A binder for this site on the Bsp6I restriction endonuclease has a mixed chemical problem to solve. An exposed strand edge offers backbone hydrogen bonds, while the surface around it interleaves hydrophobic patches with acidic and basic side chains that are costly to take out of water.

Target sequence: MIVNNMLLKLPEGDFYSEVLTFGNEDLTSLASIYKNWRNLCDELENIGARKVNLPEGLSESAFCLAKGMVRLTKSISGANTSFDAYDPNEERGNNRIQIKACSILPDLTSFGPKSEWDRIFFVDFYREGNWDGTFDVYEINTNDVYNHKVNATQTLREQQL

Starting design, a 63-residue minibinder: MVNSEEKRAPDGFLYREKISKKYLIIFERFPLLEGADIELTEADLERLELVEEKLEERFKRYR

A model of the two together, with the target as the first chain:
């Protein structure tokens, strides 16, 4: 993983910002983090304790490695940075990435009132509870989520603002 | 050059079809560990149905 500055082309303008870039050297580290997470969950279960939720750092980093995207870790003055990742291979208006992940059930309904993104992905490590180190990525059409009418005059996005 | 491919970031198997009649969903699968099973199963179709149900719950909530 490399921390570098990148020119981000956002709707508010162009910004140099710190990003996390992932490469092949990170695969071993992410695999180790995954195994440690599963071992912790299993040990907690052995003493009757609740499992630890899937760490966002694991799911977001695995996603970014797999898709060739960069991860944001800092706010940018003058821009809405409620998205989780940036796709450097896409144009302005299609490069702000929202990542949803959970251990078991999809959660596609929780957004902050001012959340802004262009594309949304659900990242799924559950694999029927087999935890085999495979993860699935579902891209969901943004129009199906944001532009769905919730009453005669409002979309889902407009109601949540 | 016997093993000419360099080890890379996980390469996904892409099922870049509309895999849901109700929603446009593009599905990709990535092995994080070596030897992970990448074949689609009946259980994967059941998982897709659960994702679709969660989307429907969202939309019904706001109808």
């Amino acid at each position: 993983m490399i921390v570098n500055n990148m020119l981000l082309k956002l709707p508010e303008g162009d910004f140099y910002s710190e990003v996390l870039t992932f490469g092949n050297e990170d695969l071993t580290s992410l695999a180790s983090i995954y195994k440690n997470w599963r071992n912790l969950c299993d040990e907690l279960e052995n003493i009757g304790a609740r499992k630890v939720n899937l760490p966002e750092g694991l799911s977001e980093s695995a996603f970014c490695l797999a898709k060739g995207m960069v991860r944001l870790t800092k706010s940018i003055s003058g821009a809405n940075t409620s998205f989780d990742a940036y796709d450097p291979n896409e144009e302005r208006g299609n490069n702000r990435i929202q990542i949803k992940a959970c251990s078991i059930l999809p959660d596609l309904t929780s957004f902050g009132p001012k959340s802004e993104w262009d594309r949304i992905f659900f990242v799924d490590f559950y694999r029927e509870g087999n935890w085999d180190g495979t993860f699935d990525v579902y891209e969901i059409n943004t129009n199906d989520v944001y532009n769905h009418k919730v009453n005669a005059t409002q979309t889902l996005r407009e109601q949540q603002l | 050059m016997v093993n000419s491919e360099e080890k890379r970031a996980p390469d996904g198997f892409l099922y870049r079809e509309k895999i849901s009649k109700k929603y446009l969903i593009i599905f990709e699968r990535f092995p994080l560990l070596e030897g992970a099973d990448i074949e689609l199963t009946e259980a994967d179709l059941e998982r897709l149905e659960l994702v679709e149900e969660k989307l429907e719950e969202r939309f019904k909530r706001y109808r």

All structures and binding outcomes here are computed, and none is measured. In the starting model, the binder's third strand pairs with the target's edge around Phe135 to Glu139. The following loop reaches toward target Tyr34, and the binder's helix runs past target Pro106 and Leu108. Each variant is compared with its parent, the best design so far.

Of the two, the parent and the R29F/F59M variant, the better predicted binder is the parent, by a wide margin. Binder Arg29 forms a salt bridge with target Asp136, and Phe59, on the binder's helix, rests against target Val145 and His148. The variant cannot be placed reliably. Phenylalanine cannot supply the salt bridge, a plausible cause, although the two substitutions are not separated.

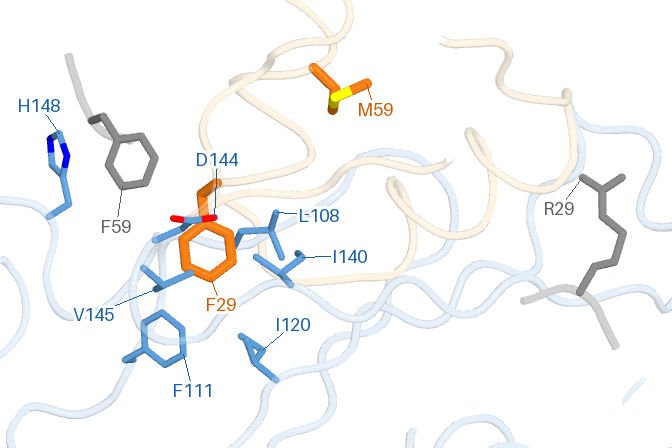
R29F and F59M near target Leu108, Val145 and His148, with old side chains gray, new ones orange and target residues blue. The close-ups each come from a single predicted structure, whose polar contacts are dashed; the text follows the consensus of the predictions, so the two can differ.

The F27L/F59L variant will presumably show binding on par with the parent. On the binder's strand, Leu27 covers target Asp136 and Tyr138 as phenylalanine does. Binder Leu59 keeps target Val145 and His148, adding a backbone hydrogen bond to the latter. Neither position appears to need an aromatic ring, but with no clear gain the parent stays.

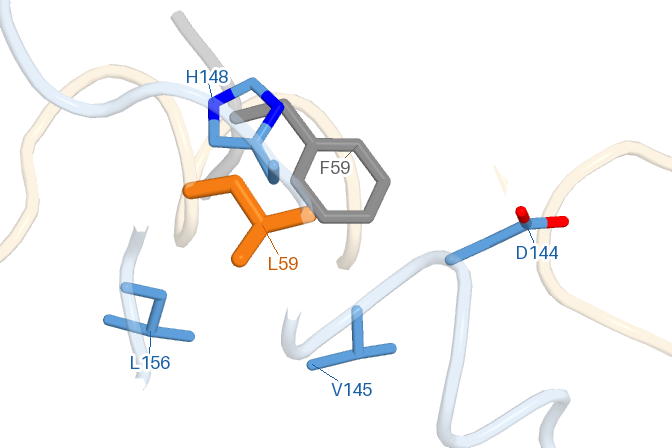
F59L with target Asp144, Val145, His148 and Leu156.

Note: I25T with A36I is expected to weaken the complex greatly. Binder Ile25 lies in the pairing strand against target Tyr138, while Ala36, in the loop, only grazes target Asp132 and Thr134. No dependable structure of the new complex emerges. A more polar strand residue or a crowded loop could be responsible.

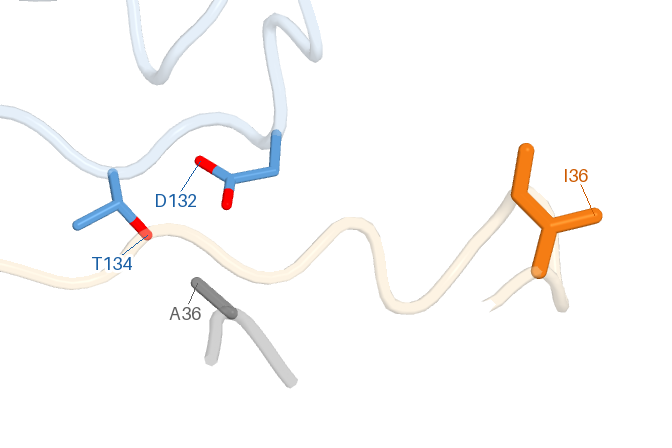
A36I with target Asp132 and Thr134.

For K7W with F27N, the model expects binding to fall. Lys7, on the binder's first strand, has no consistent target partner, whereas binder Phe27 covers target Asp136 and Tyr138. The variant's placement is uncertain. Since leucine is tolerated at 27, asparagine may be too polar for that spot, though an indirect effect of the tryptophan remains possible.

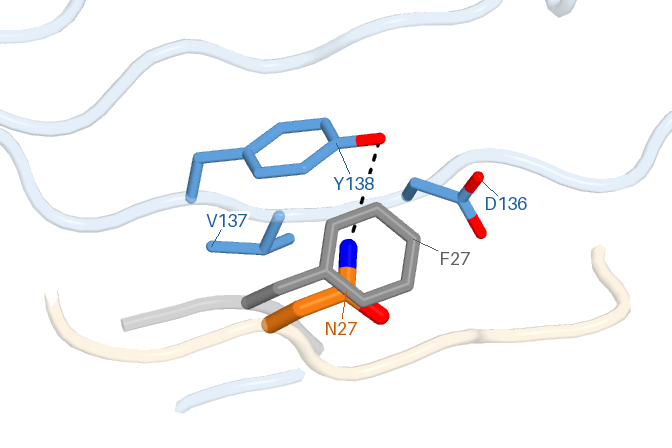
F27N with target Asp136, Val137 and Tyr138.

Once L50R and R58F are in the sequence, predicted affinity is higher. Both sit on the binder's helix. Position 50 trades a contact with target Pro106 for a salt bridge to target Glu128. Binder Arg58 touches target Thr109 and Leu156, whereas Phe58 settles against target Leu108, Thr109 and His148. Placing a positive charge by an acid and a ring by a leucine may both help. This variant becomes the parent.

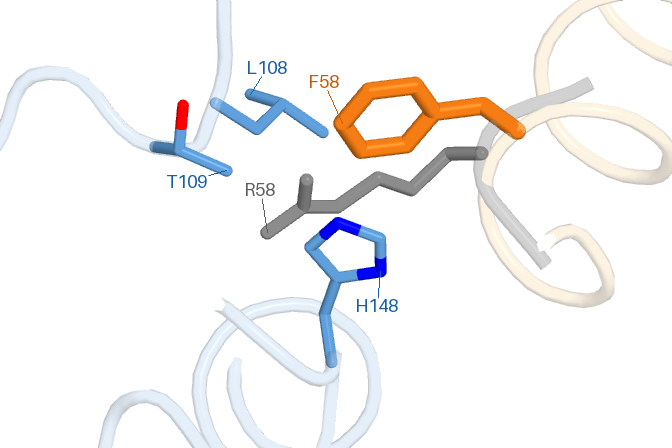
R58F with target Leu108, Thr109 and His148.

Predicted consequence of I25L with R29E: greatly weakened binding. In this parent, binder Ile25 pairs its backbone with target Glu139 and touches target Asn141, and binder Arg29 still bridges to target Asp136. The variant has no trustworthy binding geometry. Glutamate at 29 would face another acid, so repulsion is a likely contributor, while the cost of changing the branching at 25 is unknown.

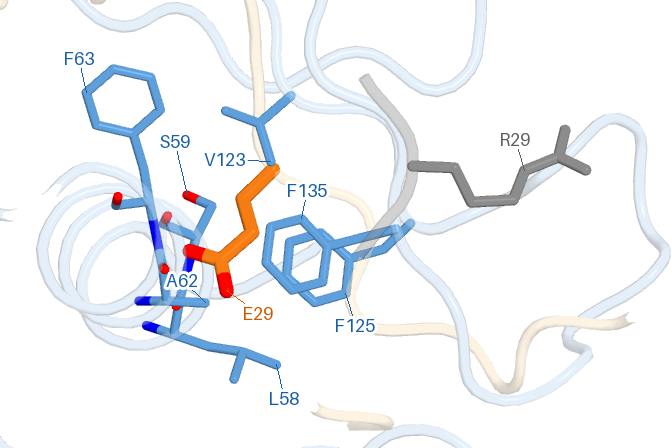
R29E with target Ala62, Phe63, Phe125 and Phe135.

Between the parent and the A36M/Y62F variant, the parent is predicted to be much the better binder. Binder Ala36 sits against target Gly133, and Tyr62, at the end of the binder's helix, against target Lys149. The new contacts cannot be read with confidence. Methionine may be too large for the loop position, or the tyrosine hydroxyl may be missed.

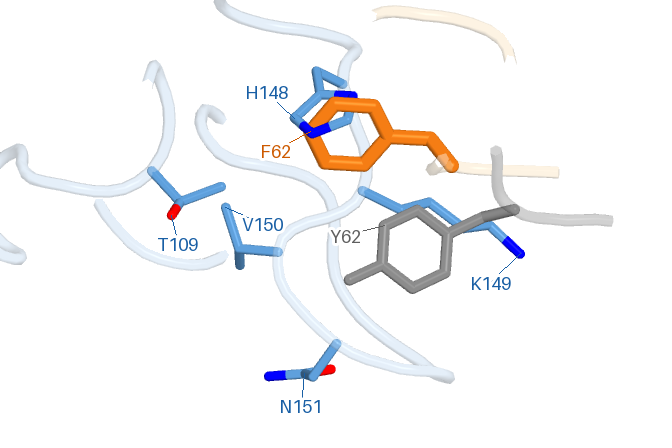
Y62F with target His148, Lys149 and Val150.

The L24G/F59L variant is expected to show much stronger binding than the parent. On the binder's strand, Leu24 touches target Tyr138, while Gly24 only brushes target Glu139. Binder Phe59 reaches target Leu108, Ile140, Asp144, Val145 and His148, of which Leu59 keeps His148. These losses do not explain the gain, although binder Asp11 picks up a backbone hydrogen bond to target Asn24 and binder Phe13 moves onto target Leu27. The earlier neutral pair containing F59L points tentatively to the glycine, which may let the strand settle differently. Both substitutions are carried forward.

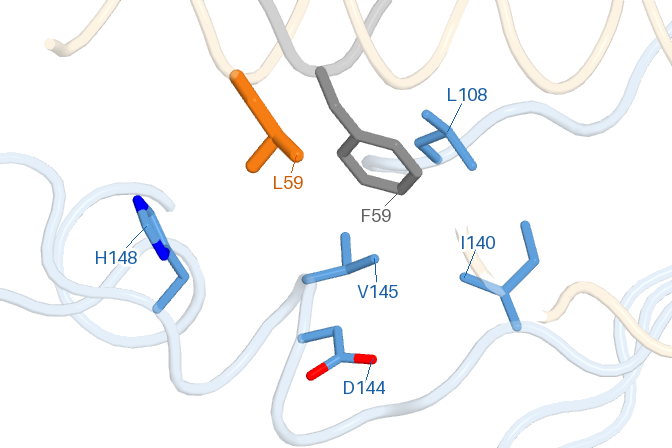
F59L with target Leu108, Ile140, Val145 and His148.

Note: R29Q with F30T is expected to weaken the complex severely. Next to the salt bridge from binder Arg29 to target Asp136, binder Phe30 lies among target Ala66, Lys67, Phe135 and Val137. The model finds no convincing placement for the variant. Glutamine lacks the charge and threonine the bulk, so the end of the strand probably loses both kinds of grip.

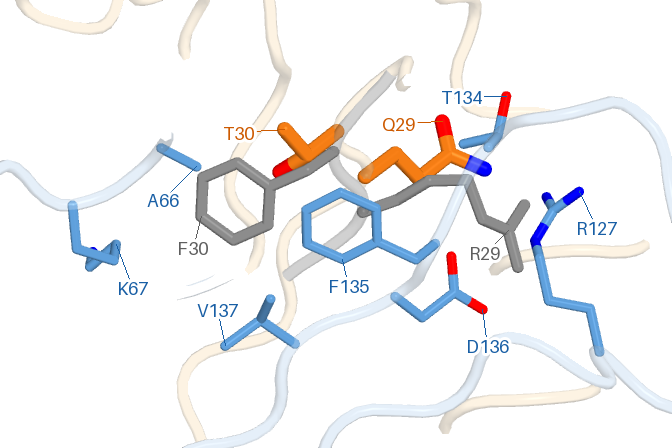
R29Q and F30T with target Ala66, Lys67, Phe135 and Asp136.

For P10W with F27H, the model expects binding to drop. Pro10, in a binder loop, nestles against target Lys67 and Gly68. Tryptophan finds no lasting contact there, and nearby binder Asp11 and Phe13 also let go of their partners. Binder His27 retains the packing on target Asp136 and Tyr138 and adds a hydrogen bond to that aspartate, so the disturbed loop looks the likelier cause.

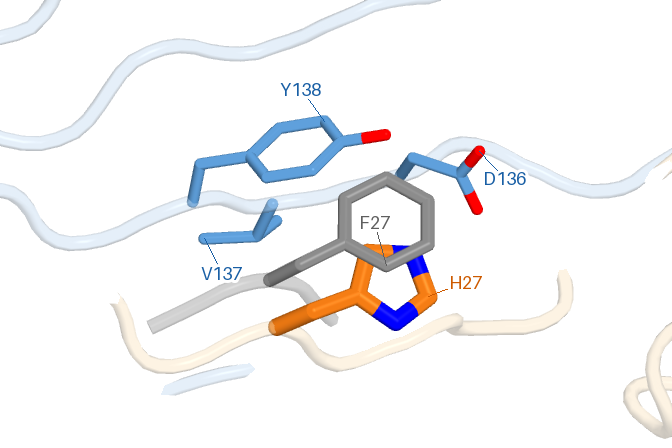
F27H with target Asp136, Val137 and Tyr138.

Once F13R and R47K are in place, computed affinity is higher. Position 13, on the binder's second strand, touches target Leu27 before and after. On the helix, binder Lys47 keeps arginine's salt bridges to target Asp124 and Glu128 and its hydrogen bond to the backbone of target Ile104. It gains contact with target Leu105 and gives up a hydrogen bond to target Tyr138. Such small differences do not clearly account for the improvement. The pair joins the parent.

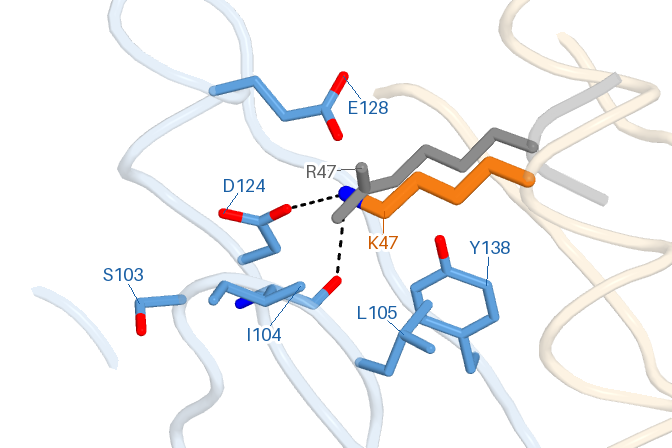
R47K with target Ile104, Leu105, Asp124, Glu128 and Tyr138.

Modelled consequence of P10W with F58Y: much weaker binding. Binder Trp10 again loses proline's contacts with target Lys67 and Gly68, and binder Asp11 and Arg13 disengage too. Binder Tyr58 stays on target Leu108 but exchanges target Phe111 for Thr109. The loss is larger than in the other P10W variant, which may mean that a hydroxyl suits this hydrophobic patch poorly, though the parents and accompanying substitutions differ.

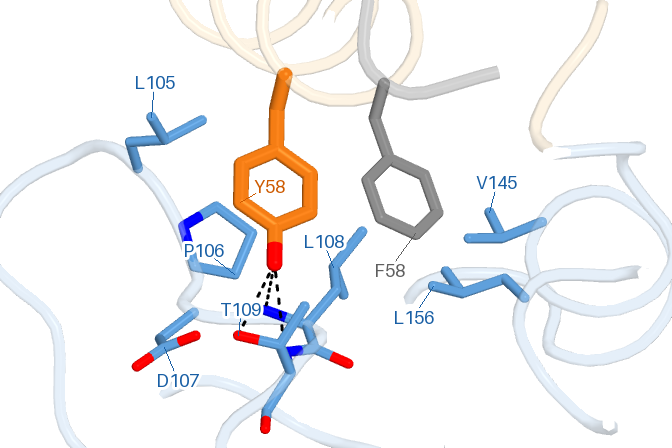
F58Y with target Pro106, Leu108, Thr109 and Val145.

Of the two, the parent and the L59Q/Y62F variant, neither is predicted to bind better. Binder Gln59 keeps leucine's contact with target His148 and adds hydrogen bonds to that residue and to the backbone of target Asp144. Binder Phe62 holds target Val150 but drops tyrosine's contacts with target Leu156 and Gln159. The helix end seems tolerant, unless the effects cancel, which shifts suspicion for the A36M/Y62F result toward the methionine. The parent is unchanged.

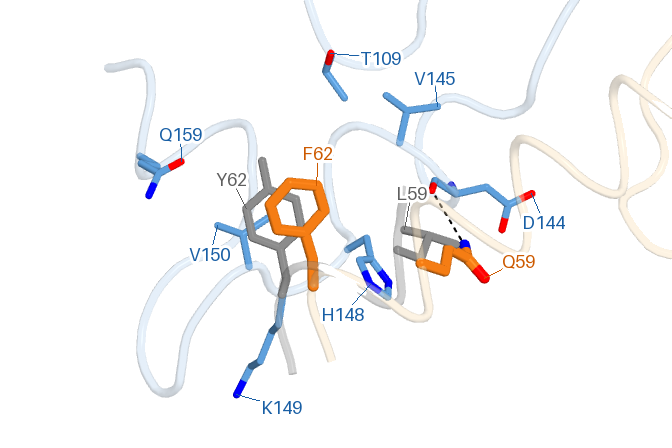
L59Q and Y62F with target Asp144, His148, Val150 and Gln159.

The E28D/A36T variant will presumably bind far more weakly than the parent. On the binder's strand, Asp28 preserves both the salt bridge to target Lys67 and the backbone pairing with target Val137. Binder Thr36 keeps alanine's contact with target Gly133 and adds target Thr134. The contacts leave the loss unexplained. Every variant that enlarges residue 36 fares badly, suggesting a constrained loop, but each also carries a second substitution.

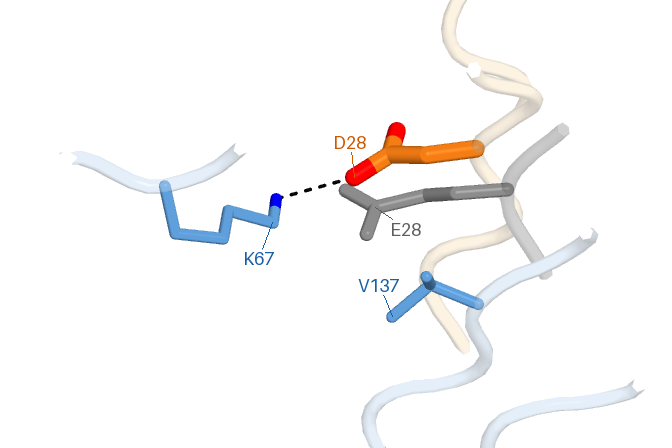
E28D with target Lys67 and Val137.

Note: L32V with L55Q is expected to weaken the complex sharply. Leu32, in the binder's loop, reaches target Tyr34, Phe125 and Phe135. The shorter valine keeps the backbone bond to target Gly133 but touches only the last of those rings. On the helix, binder Gln55 loses leucine's contact with target Leu108. The whole binder shifts, and its Lys47 and Lys54 lose hydrogen bonds to the target backbone, so one or both leucines probably help hold it in position.

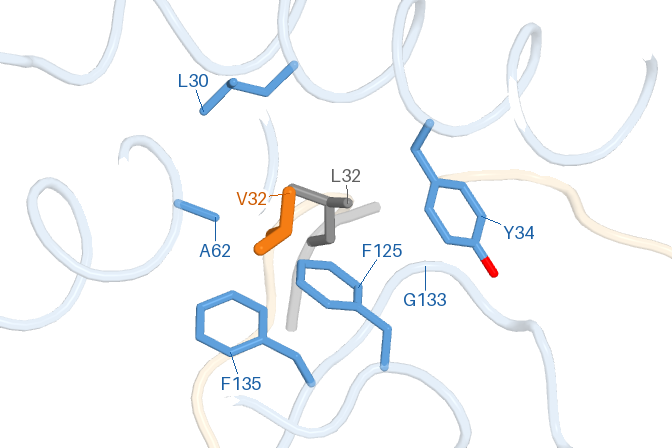
L32V with target Tyr34, Phe125, Gly133 and Phe135.

For F30Y with K47R, the model expects binding to hold. Binder Tyr30 keeps the ring against target Ala66, Phe135 and Val137 and forms a hydrogen bond to target Lys67. Binder Arg47 retains both salt bridges and regains the bond to target Tyr138. Either positive residue appears workable at 47, so the earlier gain may owe something to F13R. Neither substitution is kept.

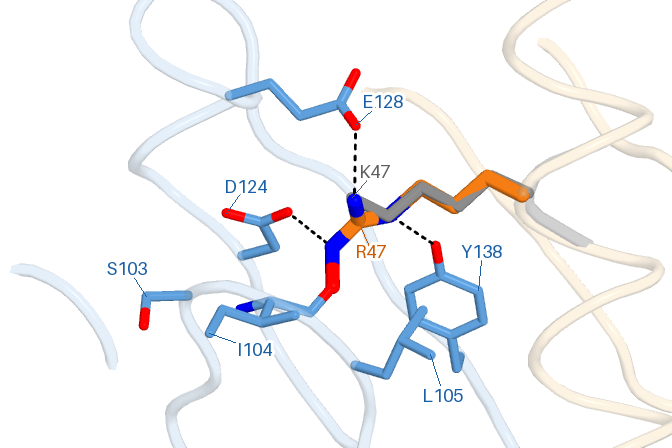
K47R with target Ile104, Asp124, Glu128 and Tyr138.

Once D44P and F58Q are in the sequence, predicted affinity is far lower. Binder Asp44 sits near the like charge of target Asp136. Proline makes no stable contact and removes that repulsion, but it lacks a backbone NH and may distort the helix. Binder Gln58 contacts target Asp107 and Leu108, bonding to the latter's backbone, yet loses target Phe111. Either helix strain or poorer hydrophobic packing could explain the result.

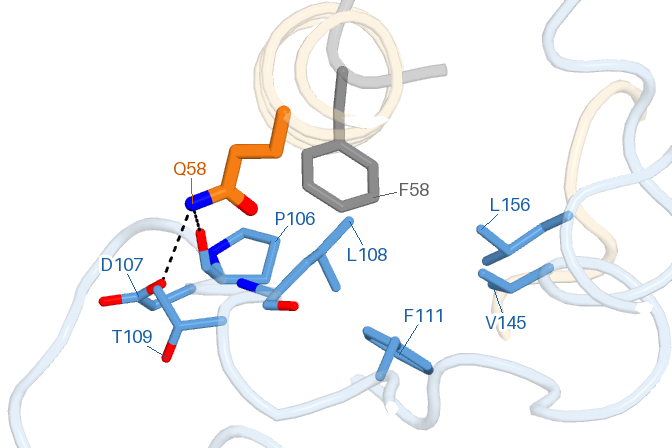
F58Q with target Asp107, Leu108 and Phe111.

The best design overall is the F13R/R47K variant, which also carries L24G, L50R, R58F and F59L. It is predicted to bind far better than the start, with a confidently modelled interface.

Final sequence: MVNSEEKRAPDGRLYREKISKKYGIIFERFPLLEGADIELTEADLEKLERVEEKLEEFLKRYR

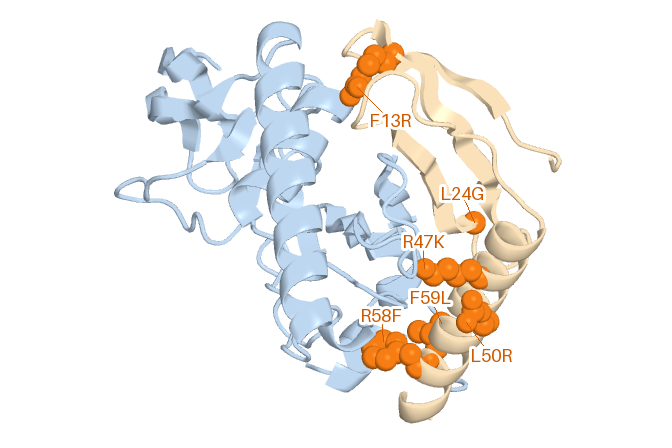
The final complex, with the target pale blue, the binder pale orange and side chains that differ from the start as orange spheres.

The predictions favor a binder that pairs its backbone with the target from Gly133 to Glu139 and supports that pairing with matched side chains. On the binder's strand, this means phenylalanine or leucine at 27 over target Tyr138, glutamate at 28 by target Lys67, arginine at 29 by target Asp136, and an aromatic ring at 30. In the loop, binder Leu32 and Leu33 cover the patch around target Tyr34. Along the helix, the predictions favor positive residues at 47 and 50 facing the acidic patch of target Asp124 and Glu128, with leucine at 55 and phenylalanine at 58 against target Leu108. Binder positions 59 and 62 seem more permissive, and glycine at 24 accompanies a large predicted gain.

Because substitutions come in pairs, these preferences for single positions are inferences. With that limit, the predictions argue against replacing binder Pro10 with tryptophan, enlarging Ala36, removing the positive charge at 29, shrinking the side chains at 30 and 32, putting proline in the helix, or adding polar groups at 55 and 58.